Side-chain replacements in a minibinder against single-stranded DNA-binding protein

The target was single-stranded DNA-binding protein from Pseudomonadota, taken as this sequence: MGLNKFLFTGNLTRDAEIASTTGDRARALIRLAVNDVWTDEQGQRHERANFFNITVWGSDAENAAKYLGKGSLIFVEGRLASTEWEKDGEKRYGTDLVATQIQYVDTKKPGSDNA

The starting design was a minibinder of 71 residues: SEELLRESAREVRSIIREVVRRARKKRSRAAIRRMERASLGLIPMVSRAGLLSGRSVRELRALVRRLFAQV

Co-folded model of the target and the binder:
């Protein structure tokens, strides 16, 4: 059995939003800024923001869309899922980040940034 | 490895301090209690990933409680 886990802390870069779905379950998208900080061998500090799209399903998706606006701070745990589709006869590959647990640390109401 | 465990503990500590910094700006005690609970919840999330020693778990929990007592 393999280990498949991610753990991020970060801030939403935009309001969480319900995505279109063809299935029975709600799906929401979270775009999360996650900062890396490191020190090089010369002692200089560096910082880089990474941006991830995280998929949330079901009641968690509905709650995320209701409570998580731009700037909200969350802790998220989840798993990676490979994806594959065809376009013009060619296989394409991607990776989904699927949340399994979210801690709502410091929430900002959706829509408040430009209201 | 020991270095990974120490690095992870340092990172969790940094995150906790940032949450506390935000909590000091809140006027709602309910919001502050939620932020403390989330900070305590981070520790087992990181521990389940194998990134914290038992000693670090205890120290980080104590740190959360100590820092939030001052908020």
């Amino acid at each position: 059995m393999g280990l498949n886990k991610f753990l991020f802390t970060g801030n939403l870069t935009r309001d969480a939003e319900i995505a279109s779905t063809t299935g029975d379950r709600a799906r929401a998208l979270i775009r999360l800024a996650v900062n890396d900080v490191w020190t090089d061998e010369q002692g200089q500090r560096h910082e880089r923001a990474n941006f991830f799209n995280i998929t949330v399903w079901g009641s968690d998706a509905e709650n995320a869309a209701k409570y998580l606006g731009k700037g909200s701070l969350i802790f998220v745990e989840g798993r990676l899922a490979s994806t594959e589709w065809e376009k013009d006869g060619e296989k394409r590959y991607g990776t989904d980040l699927v949340a399994t647990q979210i801690q709502y640390v410091d929430t900002k109401k959706p829509g408040s940034d430009n209201a | 490895s020991e270095e990974l465990l120490r690095e992870s503990a340092r990172e969790v500590r940094s995150i906790i301090r940032e949450v506390v910094r935000r909590a000091r700006k809140k006027r709602s005690r309910a919001a502050i209690r939620r932020m403390e609970r989330a900070s305590l919840g981070l520790i087992p999330m990181v521990s389940r990933a194998g990134l914290l020693s038992g000693r670090s778990v205890r120290e980080l929990r104590a740190l959360v409680r100590r820092l939030f007592a001052q908020v």

The site lay mostly on the target's β-strands, where L7, L73, F75 and V105 offered a hydrophobic surface among polar and charged residues such as T9, E77, Q103 and D106. The binder met it with two helices. The first contributed I15, V19 and R22, the connecting loop supplied K26, and the second brought M35, A38, L42, M45, V46 and R48.

Every structure and outcome here reflects a computer's prediction of the interface, and none was measured in a laboratory. Each candidate was made from, and compared with, the best design so far, which we will call the template. At first, that was the starting design.

1. We begin with M35D, in the binder's second helix, where the methionine rested against the target's D106. Binding was modelled for this replacement, which hurt it severely. The candidate could not be placed on the target with any confidence, so there were no new contacts to inspect. A likely reason was that aspartate removed a flexible, nonpolar side chain and brought a negative charge up to the negative D106. The template kept M35.

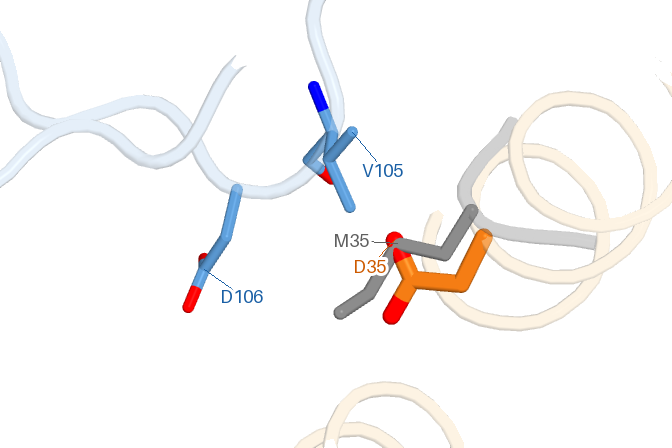
The binder's M35D is shown near target V105 and D106, with the old side chain in gray, the new one in orange and the target's residues in blue. Each close-up shows one of several predicted models, with close polar atoms joined by dashes; the text goes by what most predictions agree on, which may be fewer bonds.

2. Over in the first helix, V19E replaced a valine that lay against the target's V105. For binding to the target, this was predicted to be highly detrimental. Again, no reliable arrangement of the complex emerged. Burying a carboxylate means stripping away its water, and this hydrophobic patch probably offered nothing in return. The valine stayed.

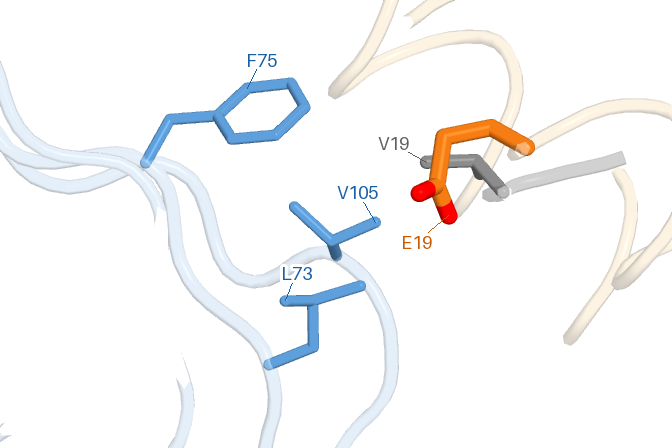
The binder's V19E is shown with target L73, F75 and V105.

3. R34W changed a second-helix arginine that only grazed the target's Y104 and T107. With this replacement, the modelled binder appeared to hold the target about as tightly as the template did. The tryptophan made a hydrogen bond to the backbone of target Y104. At the rim of an interface, such a bond may do little more than replace one to water. It was not carried forward.

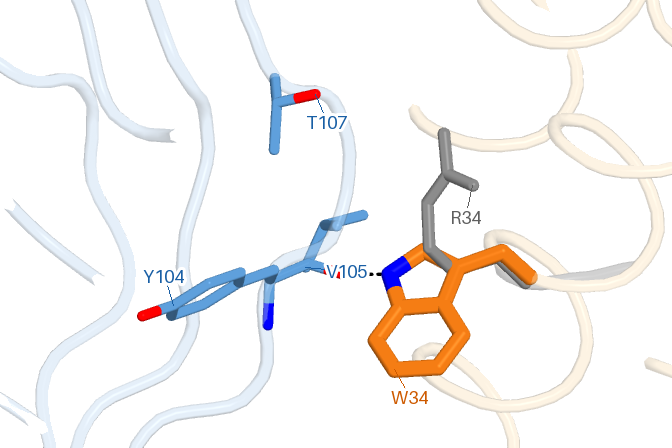
The binder's R34W is shown with target Y104, V105 and T107.

4. L42M altered the middle of the second helix's binding face, where leucine sat on the target's F75. Given this replacement, the candidate was expected to roughly equal the template in binding. Methionine still lay against F75, although the binder's M45 lost its packing with target L7 and F75. One hydrophobic side chain apparently stood in for another of similar size, and the template remained unchanged.

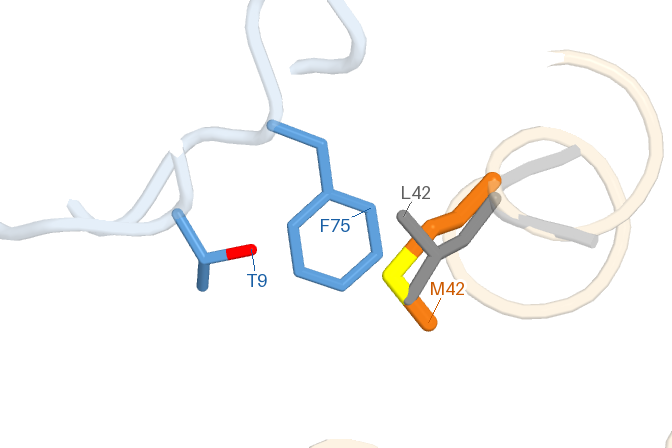
The binder's L42M is shown with target T9 and F75.

5. Further along that helix, R48S removed an arginine that formed a salt bridge with the target's E77 and a hydrogen bond to its Q101. The prediction was that this candidate would likely bind much as the template did. Serine made neither interaction and merely brushed target K5. The arginine's polar contacts may have been worth little on balance here, as often happens where water competes for them. The template retained R48.

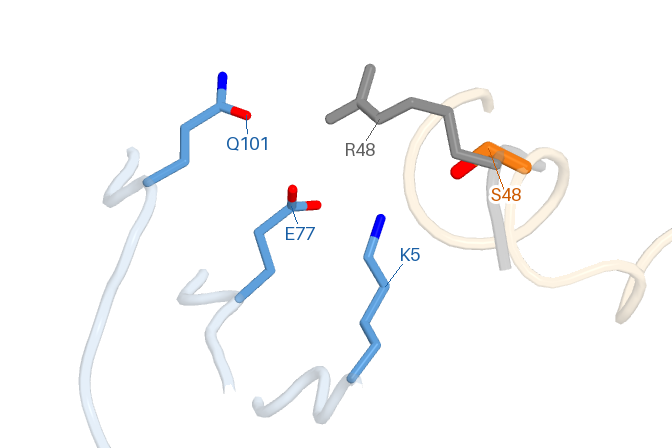
The binder's R48S is shown with target K5, E77 and Q101.

6. R34G took away the side chain that had lightly touched the target's Y104 and T107. Its computed effect on binding was neutral. Glycine kept a faint contact with Y104, and elsewhere the binder's R48 came near the similarly charged target K5. Since even glycine was tolerated, the side chain at position 34 seemed to contribute little. The template stood.

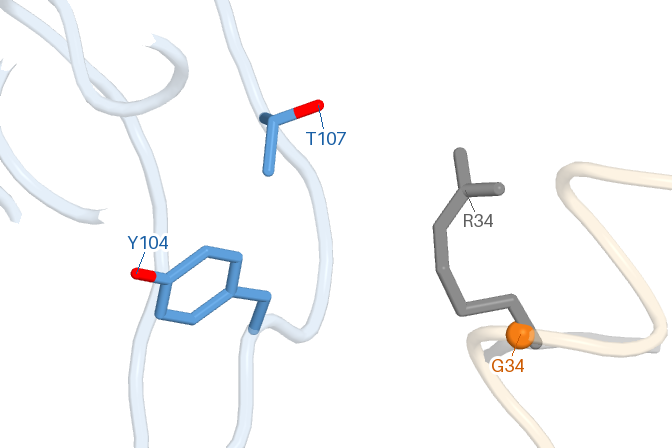
The binder's R34G is shown with target Y104 and T107.

7. R34K exchanged the same arginine, at the fringe of target Y104 and T107, for another positive residue. Binding was computed for this replacement, which neither helped nor hurt appreciably. Lysine skimmed the same target residues and was not adopted. Aromatic, minimal and charged residues had now fared alike, suggesting that this position lay outside the working core of the interface.

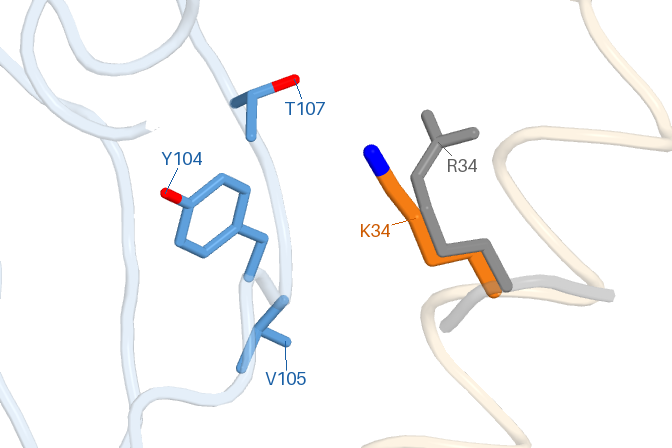
The binder's R34K is shown with target Y104, V105 and T107.

8. R48H put histidine in place of the arginine that reached the target's E77 and Q101. For predicted binding, the replacement was neutral. Histidine found no lasting partner on the target, and the binder's M45 came away from target Q103. As with serine, the salt bridge seemed dispensable in this template, but nothing was gained by dropping it, and arginine stayed.

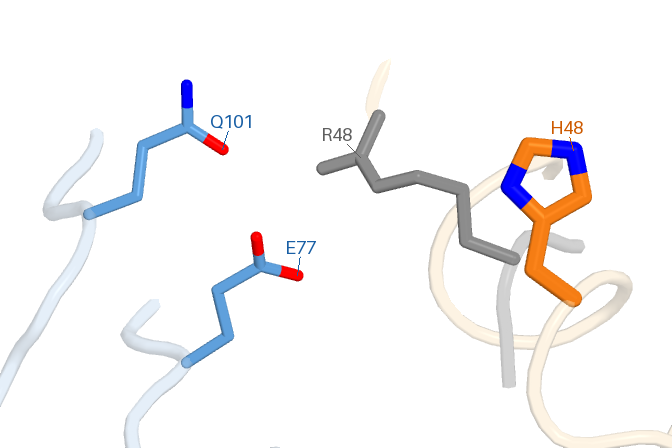
The binder's R48H is shown with target E77 and Q101.

9. S8A lay early in the first helix, where serine had no consistent contact with the target. With alanine there, the binder appeared in the prediction to bind about as tightly as before. Alanine did not engage the target either. It generally suits a helix better than serine does, but any such benefit apparently did not reach the interface. The template kept S8.

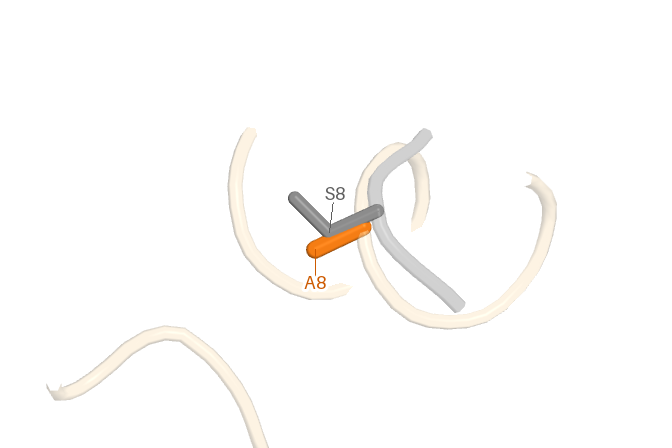
The binder's S8A is shown, with no target residue near enough to be drawn.

10. M45N replaced a second-helix methionine that spread across the target's L7, F75, V76, E77 and Q103. Given asparagine, the candidate was expected to roughly match the template in binding. The new amide hydrogen-bonded to target E77, while the binder's R48 lost its salbridge to that residue. Binder A38 also settled against target F75, and binder R10 approached the like-charged target R45. The new hydrogen bond and packing may have offset the losses. The template kept its methionine.

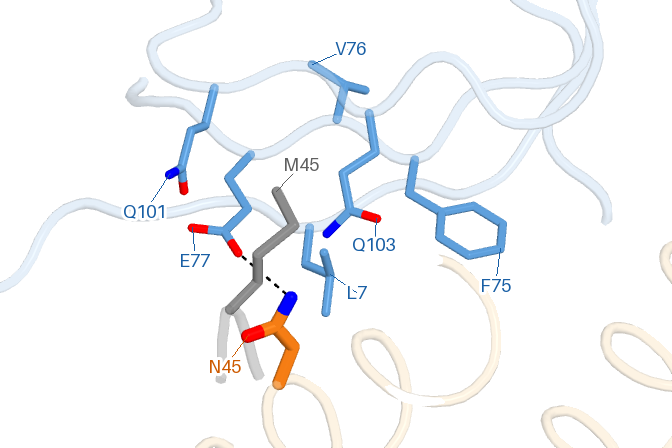
The binder's M45N is shown with target L7, F75, V76, E77, Q101 and Q103.

11. M45G removed that methionine's side chain altogether from its patch around target F75 and E77. The prediction was that this candidate would likely bind worse than the template. Glycine made only glancing contact with target L7 and E77. Unlike asparagine, it had no side-chain hydrogen bond to offer for the lost packing, and it may also have loosened the helix. It was set aside.

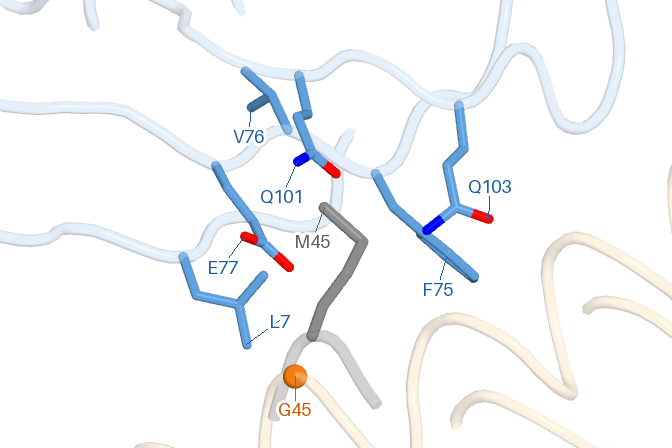
The binder's M45G is shown with target L7, F75, V76, E77, Q101 and Q103.

12. L42I swapped the leucine on the target's F75 for its isomer, which branches closer to the backbone. The predicted effect on binding was favorable. Isoleucine kept the contact with F75 and also reached target Q103. Binder V46 shifted from target L7 to F75, binder M45 also left L7, and binder R48 drew near the positive target K5. Since methionine had made no difference here, shape probably mattered more than hydrophobicity alone, perhaps through a closer fit around F75. This candidate became the template.

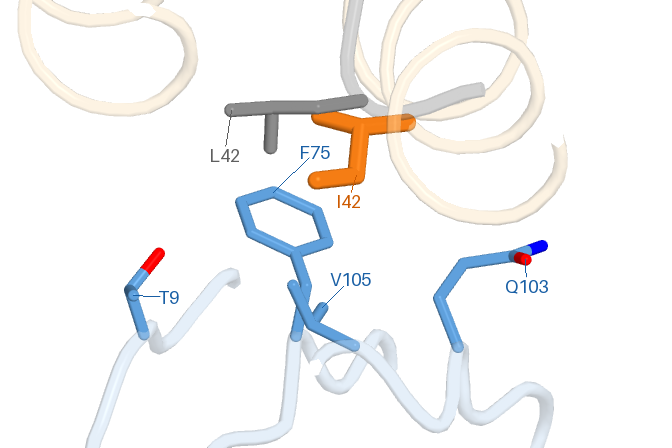
The binder's L42I is shown with target T9, F75, Q103 and V105.

13. On the template carrying L42I, G41T added a side chain next door, where glycine had scarcely met the target's Q103. Binding was modelled for this replacement, which weakened it. Threonine pressed against Q103, but binder I42 lost its own contact there, binder M45 left target Q101, and binder R48 moved away from target K5. The new contact seemed to displace more useful packing, so G41 stayed.

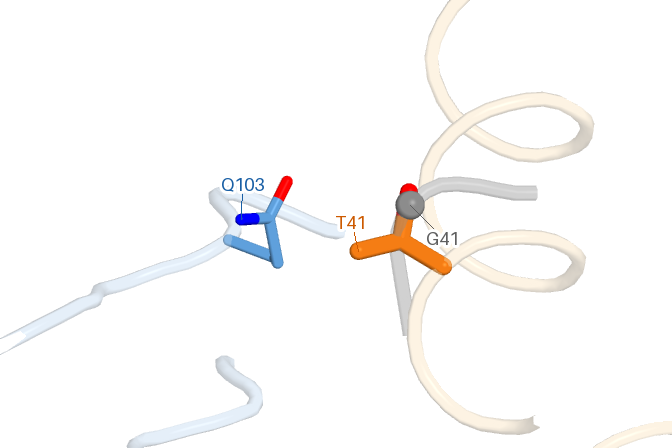
The binder's G41T is shown with target Q103.

14. R48L replaced the arginine that, in this template, paired with target E77, hydrogen-bonded to Q101 and sat near K5. For binding, the replacement was predicted to be strongly detrimental. No dependable placement on the target was found, so contacts could not explain the result. Loss of the salt bridge alone was an unlikely cause, because serine and histidine had been tolerated. Leucine may have suited these polar surroundings poorly, or the arginine may have mattered more once I42 was present. The template kept R48.

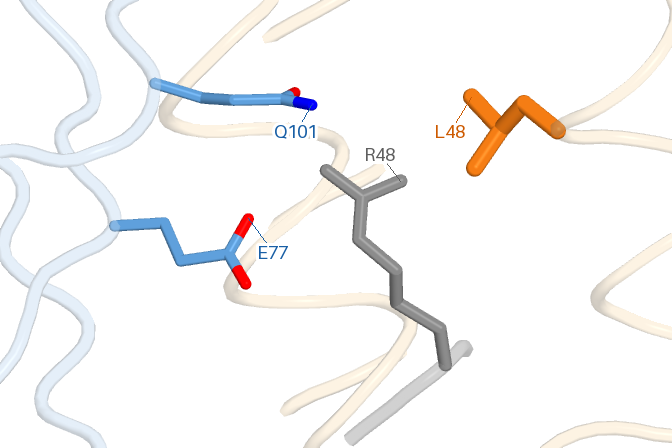
The binder's R48L is shown laid onto the template's pose, with target E77 and Q101.

15. A38V enlarged a second-helix alanine that nestled against the target's V105. Given valine, the candidate was expected to fall far short of the template in binding. Valine touched target Y104 as well as V105, and binder K26 moved away from the like-charged target K108. Those changes looked harmless and did not account for the loss. Possibly the helix sat too close to the target here to accept a branched side chain. Alanine was retained.

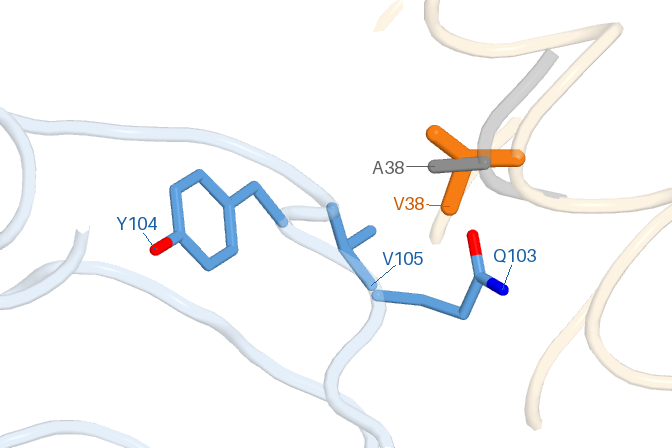
The binder's A38V is shown with target Q103, Y104 and V105.

16. V19Y placed an aromatic residue in the first helix, where valine had leaned on the target's V105. The prediction was that this candidate would likely bind far better than the template. Tyrosine lay against target L73 and V105 and made a hydrogen bond to target T9. Binder M35 gained packing with V105, while binder I15 lost its contact with target F75. The ring probably covered the hydrophobic patch more fully than valine, and its hydroxyl could find a polar partner without the charge that glutamate had brought. This candidate became the template.

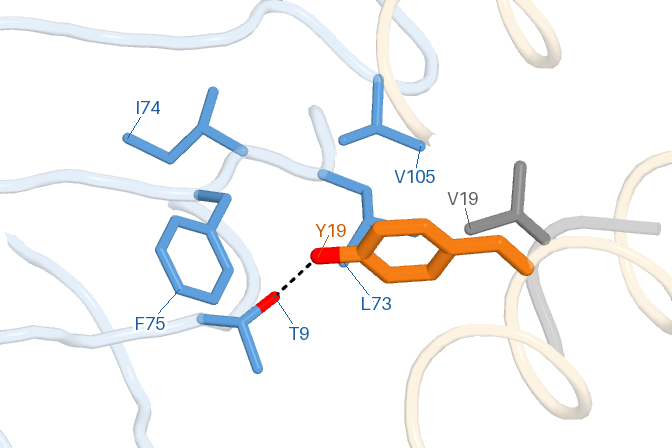
The binder's V19Y is shown with target T9, L73, I74, F75 and V105.

The best design overall was therefore V19Y+L42I, which had a confidently modelled interface and was predicted to bind far better than the starting design. Its sequence was: SEELLRESAREVRSIIREYVRRARKKRSRAAIRRMERASLGIIPMVSRAGLLSGRSVRELRALVRRLFAQV

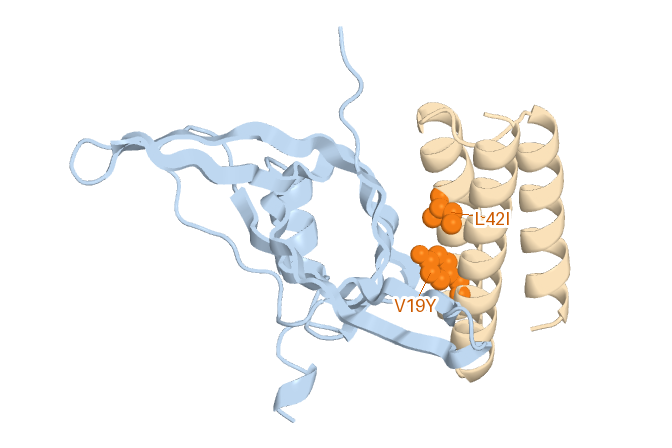
The whole final complex is shown with the target in pale blue, the binder in pale orange and the side chains of V19Y+L42I as orange spheres.

So what did this target want from a binder? Above all, the predictions favored well-fitted packing over its L73, F75 and V105. At binder position 19 they preferred tyrosine, with a ring for the hydrophobic surface and a hydroxyl for target T9. At position 42 they preferred isoleucine, spanning target F75 and Q103, to leucine or methionine. They also favored keeping A38 and G41 small, keeping methionine at 35, and giving position 45 a side chain that could either pack, like methionine, or hydrogen-bond, like asparagine.

Around that core, binder R22 and K26 formed salt bridges with target D106, and binder I15 and V46 added packing, although none of these was varied. Position 48 accepted polar alternatives in the starting design, but arginine remained the supported choice alongside I42. Positions 8 and 34 were indifferent to what was tried. The predictions argued against a negative charge at 19 or 35, branched bulk at 38 or 41, glycine at 45 and leucine at 48.